# A helical minibinder against a SnoaL-like domain-containing protein

The target is a SnoaL-like domain-containing protein, or possibly one domain of it, and the binder is a 92-residue miniprotein. All structures and binding effects described here are computed rather than measured.

Target sequence: MQQFRQAVEANDHDAMAATLAEDVVFSSPVAFKPYRGKELTAAILRAVTRVFEDLRYVKTVEDIGGRDHVLFFETRIDDVTVHGCDILHLNSDGLIDNFTVMVRPLSAAQALSKAMATEFAAEMGSMASEEKQDKQ

Starting binder: GKEEIEQLREFLLDLMKAAFFSFQAIRFNLSKKSKKEGVDEEKVKEGKEELKKEKKAFVSDMSPAVELFKKNYGEDDKIVKAIERVLENILQ

Co-folded model of the target and the binder:
């Protein structure tokens, strides 16, 4: 999981997307329903890199088989402190096929929900513009 | 592709619902503060004004995405209608 951590720390969106399986399932800390697909998950990750400020990974835990990883982080949204974790499962190709994010405390989840809605809305505008240009 | 594009408006709706509850929590806390003895009424008033401005800015930020979804899925699309309802509720 060093590749994903390094990509996040470098704010390298292409490198982050490269760690995802095509069929990755993403579970947001602020919505119950899981979402499926590499392109959607990559868009969520791009949006969140504009939301989180001064992100630091502070602890990692992995199982003996190296298939499940938990990356604990500390970050900030404006003046709101955010603690959270990325819970990652790797498939047989070493790609992330399950990606669950949890955050604490409640004020962090509240700030995240508002900020993510704004940044994800902006991502959808960019994706629609790129798709239209590619087809023409 | 196409499957992922269809999930985009559902995820945005989920984020907007979460944001609505976040705004409601702020509103509730301001209401509780205004009823406490010794309250600084000017600070409570400033907080209510800031909340109103934040809600308006939030809804304004959603408009380009909403118009895009209307164009692609129609004004009568179930998810588009749900999005518009949540945004109206945020402005209340």
């Amino acid at each position: 999981m060093q590749q994903f951590r390094q990509a996040v720390e470098a704010n390298d969106h292409d490198a982050m997307a490269a760690t995802l399986a095509e069929d990755v399932v993403f579970s947001s800390p602020v919505a119950f329903k899981p979402y499926r697909g590499k392109e959607l998950t990559a868009a969520i990750l791009r949006a969140v890199t504009r939301v989180f400020e001064d992100l630091r990974y502070v602890k990692t835990v992995e199982d003996i088989g190296g298939r499940d990883h938990v990356l604990f982080f500390e970050t900030r949204i404006d003046d709101v402190t955010v603690h959270g974790c990325d819970i990652l499962h790797l498939n047989s190709d070493g790609l992330i096929d399950n990606f669950t994010v949890m955050v604490r405390p409640l004020s962090a989840a509240q700030a995240l929900s508002k900020a993510m809605a704004t940044e994800f809305a902006a991502e959808m505008g960019s994706m629609a513009s790129e798709e239209k240009q590619d087809k023409q | 592709g196409k499957e992922e594009i269809e999930q985009l408006r559902e995820f945005l709706l989920d984020l907007m619902k979460a944001a609505f509850f976040s705004f409601q929590a702020i509103r509730f806390n301001l209401s509780k503060k205004s009823k406490k003895e010794g309250v600084d009424e000017e600070k409570v008033k400033e907080g209510k004004e800031e909340l109103k401005k934040e809600k308006k800015a939030f809804v304004s930020d959603m408009s380009p995405a909403v118009e895009l979804f209307k164009k692609n899925y129609g004004e009568d699309d179930k998810i588009v209608k749900a999005i518009e309802r949540v945004l109206e509720n945020i402005l209340q």

The starting design lays two helices against the target. Helix 1 runs from the target's Tyr35 and Leu40 toward its Gln110, turning the binder's Leu8, Phe11, Leu12 and Leu15 onto a nonpolar surface around target Phe120. Helix 2 lies alongside, following the target from Lys114 to Ala128.

Each candidate makes one or two swaps in the incumbent, the best binder so far. Swapped residues always belong to the binder.

## 1. Leucine in place of Phe11

With leucine in place of Phe11, predicted affinity is far lower than for the starting design. The phenylalanine ring sits among target Ser28, Tyr35, Ile44 and Phe120. Leucine no longer reaches Ser28, and the binder's Leu8 and Leu12 also lose contacts. The pocket seems to need the larger, flatter side chain.

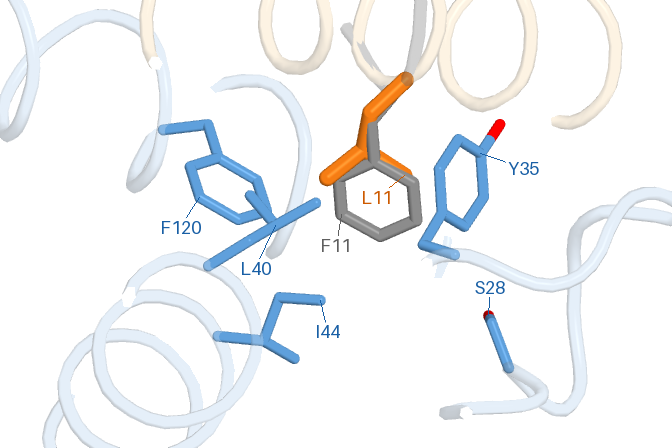
Leucine (orange) in place of Phe11 (gray), with target Ser28, Tyr35, Leu40, Ile44 and Phe120 in blue. Throughout, dashed lines are the polar contacts of just the one model drawn; the discussion ignores those that don't recur across predictions.

## 2. Glycine in place of Ala19

Glycine in place of Ala19 is predicted to be harmful. Alanine rests against target Lys114, whereas glycine only grazes that residue and Ser113. Removing the methyl group probably costs both packing and helix stability.

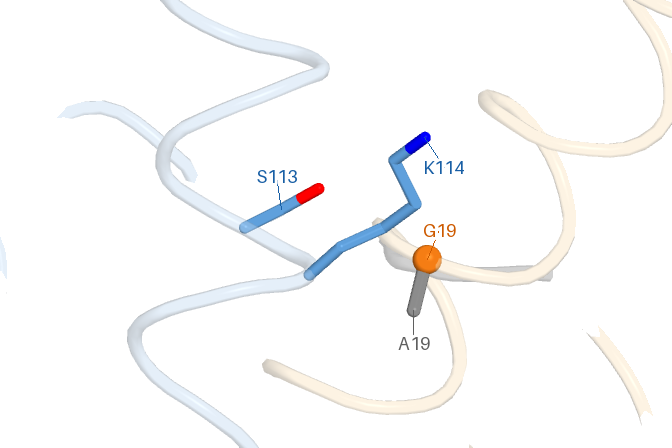
Glycine in place of Ala19, beside target Ser113 and Lys114.

## 3. Glutamine in place of Asp61, isoleucine in place of Met62

This candidate, with glutamine in place of Asp61 and isoleucine in place of Met62, scores far below the incumbent. Position 61 nearly loses touch with target Thr118, while position 62 keeps target Ala117 and Thr118 but gives up Ala121. Helix 2 appears to fit less snugly, though either swap could be responsible.

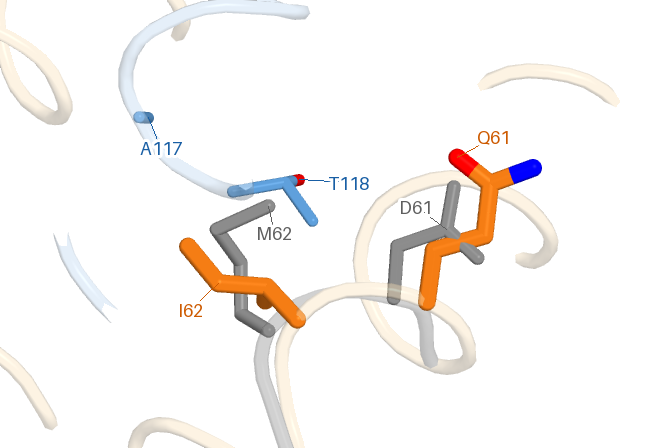
Glutamine in place of Asp61 and isoleucine in place of Met62 near target Ala117 and Thr118, with the old binder overlaid on the new pose.

## 4. Lysine in place of Asn72

Lysine in place of Asn72 is expected to enhance affinity. The asparagine, on helix 2, has no consistent partner, but the longer, positively charged lysine forms a salt bridge with target Glu131. That pairing plausibly outweighs some packing lost along helix 1. This candidate becomes the incumbent.

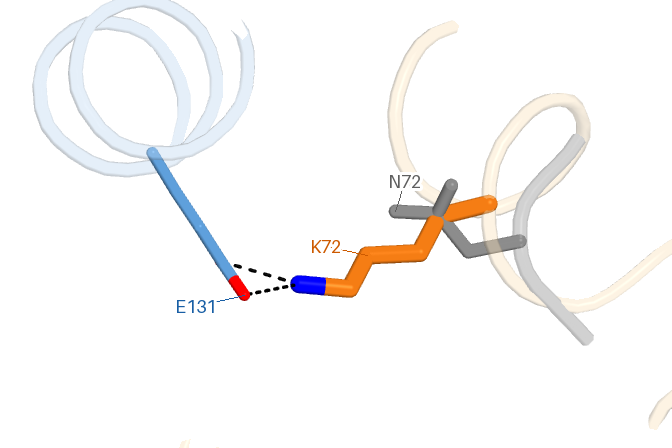
Lysine in place of Asn72, with target Glu131.

## 5. Serine in place of Gln92

Serine in place of Gln92 is predicted to be harmless, with no real gain. Neither side chain, in the loop at the binder's end, holds a lasting contact with the target. The incumbent keeps its glutamine.

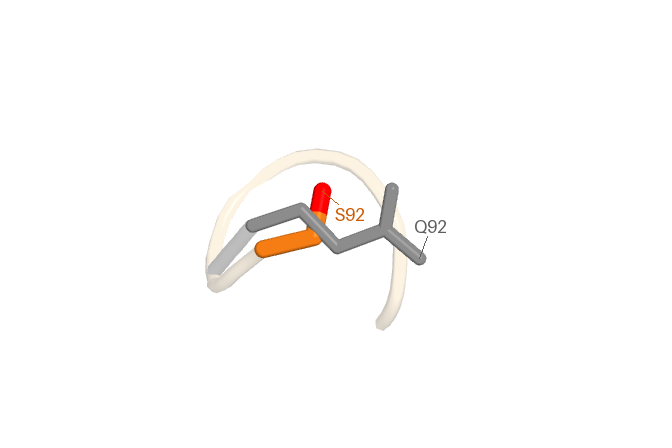
Serine in place of Gln92, with no target residue near enough to draw.

## 6. Arginine in place of Leu12, methionine in place of Phe23

Arginine in place of Leu12, together with methionine in place of Phe23, comes out far behind in the prediction. In the incumbent, Leu12 nestles against target Ala117, Phe120 and Ala121, and Phe23 leans on target Lys114. The candidate cannot be placed reliably, so its contacts are unknown. A charge forced onto a nonpolar patch is a reasonable suspect, but the swaps are not separated.

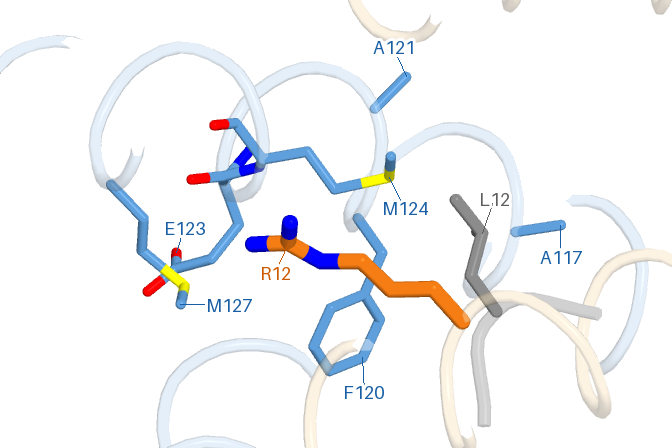
Arginine in place of Leu12, with target residues including Ala117, Phe120, Ala121 and Met124.

## 7. Tyrosine in place of Met16

Tyrosine in place of Met16 is expected to reduce affinity sharply. Methionine only brushes target Ala117, and tyrosine presses against it. Elsewhere, however, the binder's Leu8 leaves target Met127, its Asp61 leaves target Thr118, and its Ser22 loses a hydrogen bond to the backbone of target Gln110. The rigid ring may act as a wedge.

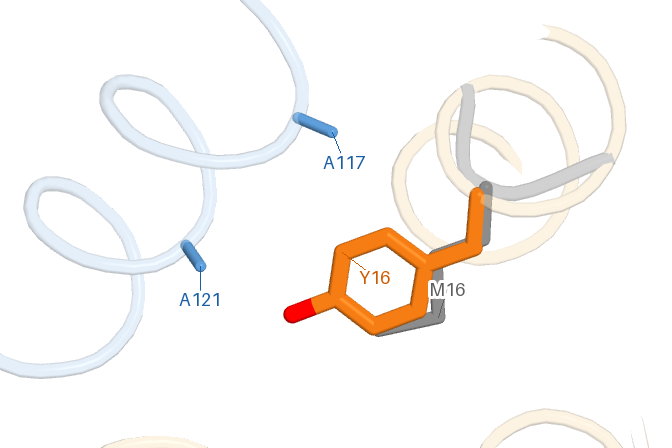
Tyrosine in place of Met16, near target Ala117 and Ala121.

## 8. Glutamate in place of Ile26, lysine in place of Glu54

Predicted affinity is essentially unchanged with glutamate in place of Ile26 and lysine in place of Glu54. The new Glu26 makes a salt bridge to target Lys114, which isoleucine hardly reached, while position 54 gives up its own bridge to that lysine. Gain and loss may simply cancel. Neither swap is kept.

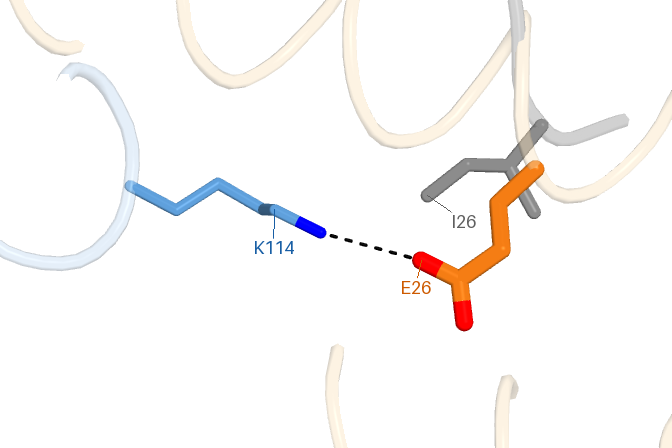
Glutamate in place of Ile26, with target Lys114.

## 9. Tyrosine in place of Phe58

Tyrosine in place of Phe58 is predicted to be very harmful. Phenylalanine lies across target Lys114 and Ala117, and tyrosine retains only Lys114. The binder's Leu68 also slips off target Ala128, although helix 1 gains contacts. Perhaps this site cannot accommodate the added hydroxyl without shifting helix 2.

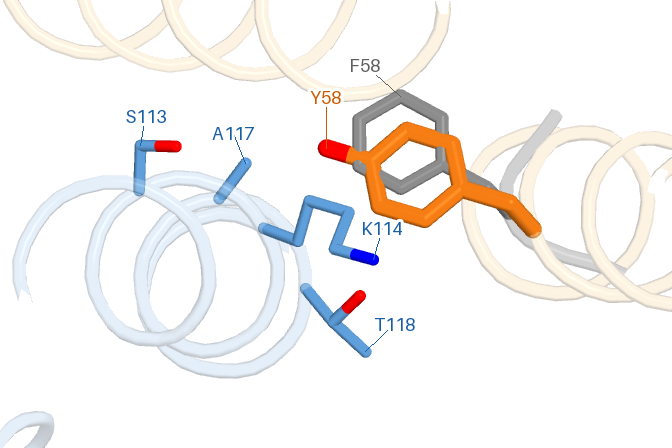
Tyrosine in place of Phe58, among target Ser113, Lys114, Ala117 and Thr118.

## 10. Leucine in place of Glu4, alanine in place of Ser22

With leucine in place of Glu4 and alanine in place of Ser22, the candidate comes out ahead in the prediction. Glu4 hydrogen-bonds to the target backbone from Lys38 to Leu40, but brings its negative charge close to target Glu39. Leucine sits against Glu39 and Leu40 without that repulsion. Ala22 stays against target Gln110 and Lys114, shedding serine's hydrogen bonds to target Gln110 and Ser113.

Charge relief and alanine's preference for helices could both contribute, as could a new backbone hydrogen bond from the binder's Phe11 to target Tyr35. Both swaps are carried forward.

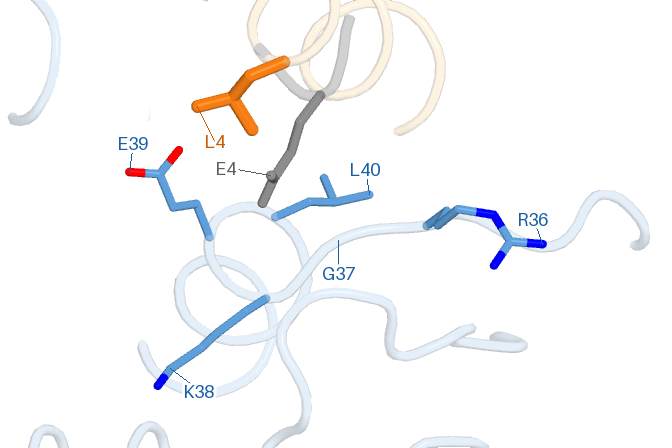
Leucine in place of Glu4, beside the target stretch from Arg36 to Leu40.

## 11. Tyrosine in place of both Leu12 and Phe23

Putting tyrosine in place of both Leu12 and Phe23 leaves predicted affinity much lower. Tyr23 meets target Lys114 as phenylalanine did. Tyr12 keeps target Ala121 and Met124 but loses Ala117 and Phe120. The contacts point toward a poor fit at position 12, without isolating it.

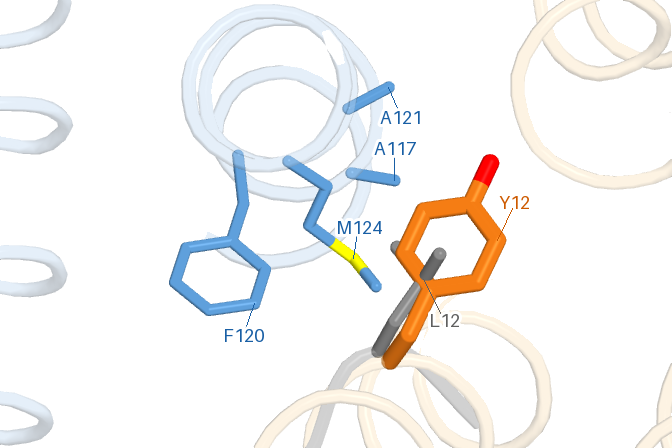
Tyrosine in place of Leu12, with target Ala117, Phe120, Ala121 and Met124.

## 12. Glutamate in place of Asp14

Glutamate in place of Asp14 scores far below the incumbent. Both acids touch target Ala31, but only aspartate hydrogen-bonds to target Tyr35. The backbone hydrogen bonds from the binder's Glu10 and Phe11 to that tyrosine disappear too. One extra methylene appears enough to upset the network.

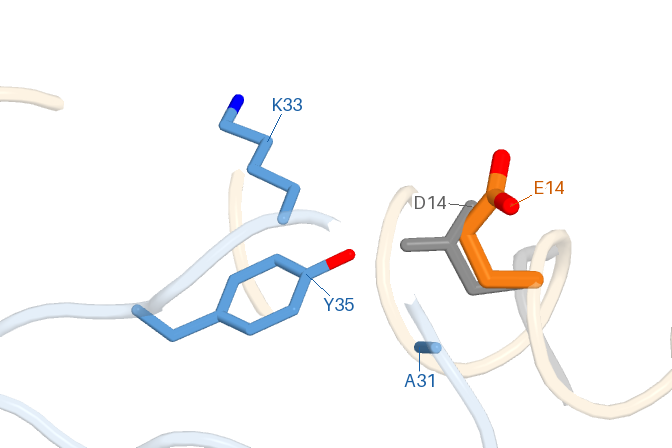
Glutamate in place of Asp14, near target Ala31, Lys33 and Tyr35.

## 13. Isoleucine in place of both Leu12 and Met62

Isoleucine in place of both Leu12 and Met62 is expected to reduce affinity greatly. Position 12 keeps all its partners, and position 62 loses only target Thr118, so the contacts do not explain so large a drop. Isoleucine branches close to the backbone, which may suit one or both helical sites poorly.

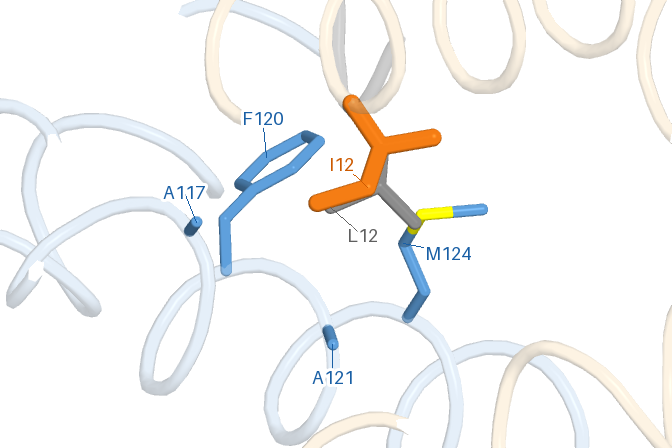
Isoleucine in place of Leu12, with target Ala117, Phe120, Ala121 and Met124.

## 14. Tryptophan in place of Asp14, tyrosine in place of Leu68

The combination of tryptophan in place of Asp14 and tyrosine in place of Leu68 comes out behind in the prediction. Tyr68 settles onto target Ala128, which leucine only skimmed. Trp14 still meets target Ala31, but the hydrogen bonds around target Tyr35 are lost again, which is the likelier source of the harm.

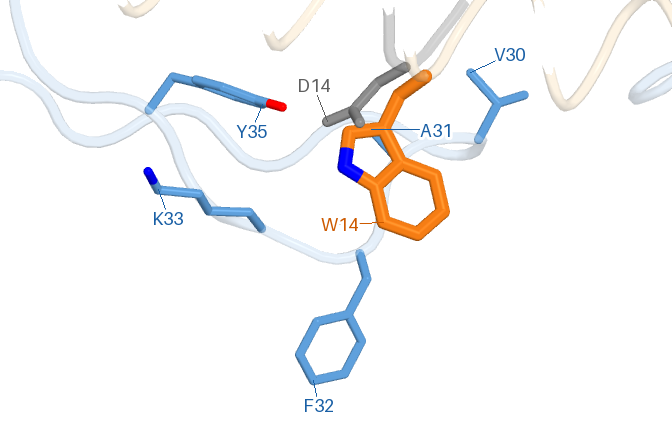
Tryptophan in place of Asp14, beside target Val30, Ala31, Phe32, Lys33 and Tyr35.

## 15. Aspartate in place of Glu10

Aspartate in place of Glu10 scores about level with the incumbent. The shorter acid preserves the salt bridge to target Lys33 and the packing and backbone hydrogen bond with target Tyr35. Length seems to matter little here, and Glu10 stays.

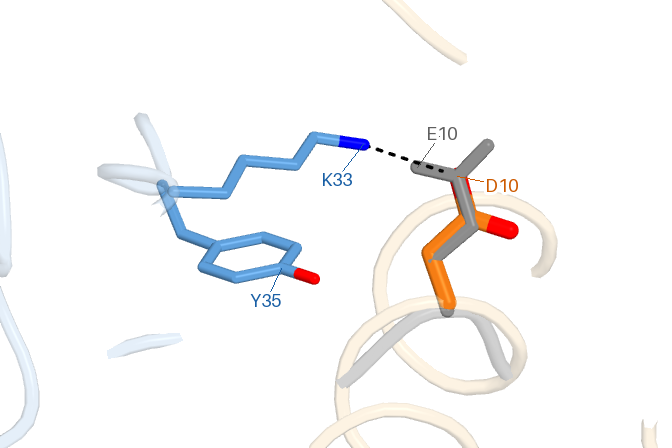
Aspartate in place of Glu10, with target Lys33 and Tyr35.

## 16. Glutamate in place of Ala19

Predicted affinity is far lower with glutamate in place of Ala19. Glutamate keeps the contact with target Lys114 and adds a hydrogen bond to its backbone. Farther along helix 1, though, the binder's Gln7 and Glu10 lose interactions with the target loop at Tyr35 and Arg36. The larger side chain may lever the helix away from that loop.

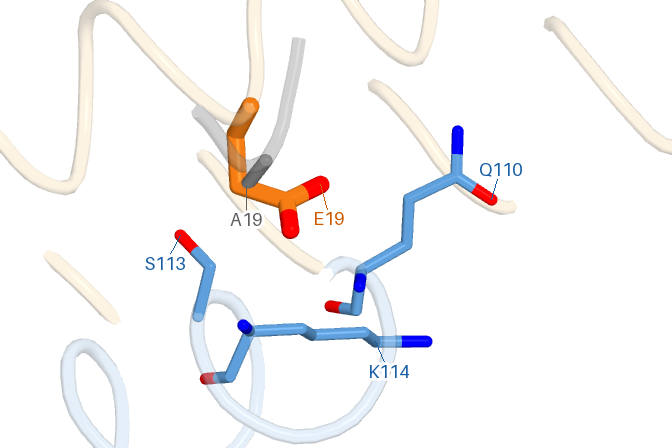
Glutamate in place of Ala19, near target Gln110, Ser113 and Lys114.

## 17. Isoleucine in place of Leu8, arginine in place of Leu68

Isoleucine in place of Leu8, paired with arginine in place of Leu68, is predicted to be harmful. Ile8 holds target Phe120, Met124 and Met127 but loses Leu40. Arg68 trades a glancing touch on target Ala128 for equally faint ones on Ala121, Ala122 and Gly125. These modest changes leave the cause unclear.

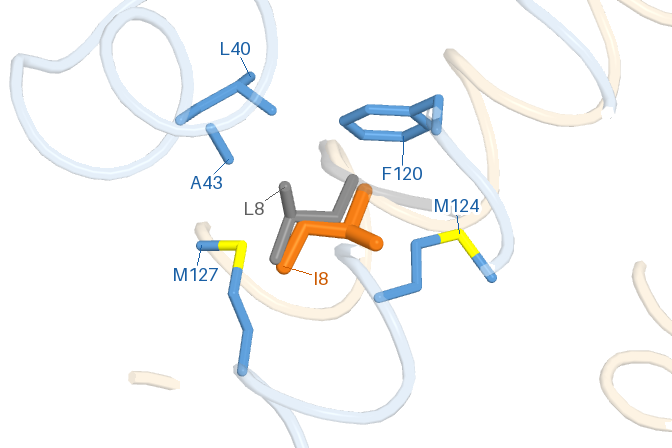
Isoleucine in place of Leu8, among target Leu40, Ala43, Phe120, Met124 and Met127.

## 18. Alanine in place of Leu8, aspartate in place of Ile26

With alanine in place of Leu8 and aspartate in place of Ile26, predicted affinity is higher. Ala8 retains target Phe120 and Met124 but leaves Leu40 and Met127, and the binder's Leu4 picks up that methionine. Asp26 turns a marginal contact with target Lys114 into a salt bridge, this time with the binder's Glu54 still present. The added bridge is an appealing explanation, though alanine may contribute too. Both swaps are kept.

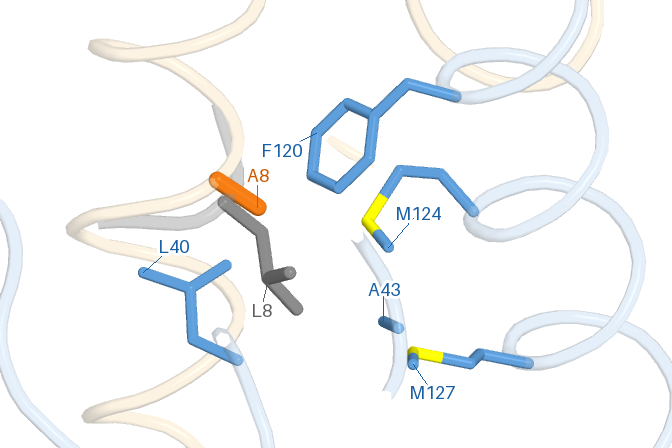
Alanine in place of Leu8, among target Leu40, Ala43, Phe120, Met124 and Met127.

## The resulting design

Candidate 18 is the best overall and comes out far ahead of the starting design in the prediction, with a confidently modelled interface. It carries leucine in place of Glu4, alanine in place of both Leu8 and Ser22, aspartate in place of Ile26, and lysine in place of Asn72.

Final binder: GKELIEQAREFLLDLMKAAFFAFQADRFNLSKKSKKEGVDEEKVKEGKEELKKEKKAFVSDMSPAVELFKKKYGEDDKIVKAIERVLENILQ

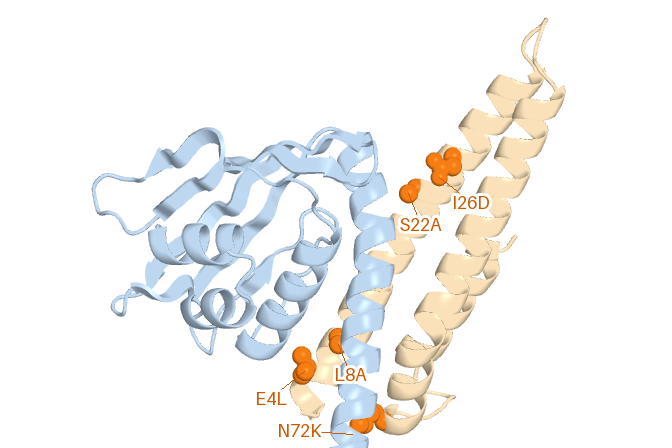
The whole final complex, with the target pale blue, the binder pale orange, and side chains that differ from the start as orange spheres.

## What this target wants from a binder

The predictions favor a closely fitted nonpolar center. The binder's Phe11, Leu12 and Leu15 gather around target Phe120, while its Phe58 and Met62 cover target Ala117. Phenylalanine is strongly preferred over leucine at 11 and over tyrosine at 58. Leucine at 12 and methionine at 62 look worth keeping, although they change only in paired swaps, and Leu15 is untested. At binder position 19, alanine is favored over both glycine and glutamate.

Around that center, the predictions favor matched polar groups. Binder position 14 wants aspartate, apparently for its hydrogen bond to target Tyr35, whereas either acid at 10 serves target Lys33. Lysine at 72, facing target Glu131, is the one gain traced to a single swap. Paired swaps support acids at both 26 and 54 around target Lys114, leucine at 4 beside target Glu39, and alanines at 8 and 22.

The changes to avoid are added bulk at binder positions 16 and 19, charged or hydroxyl-bearing groups in the nonpolar center, and anything that disturbs the hydrogen bonds to target Tyr35. Even conservative swaps in the center are predicted to be costly, and the predicted gains come from toward the ends of the interface.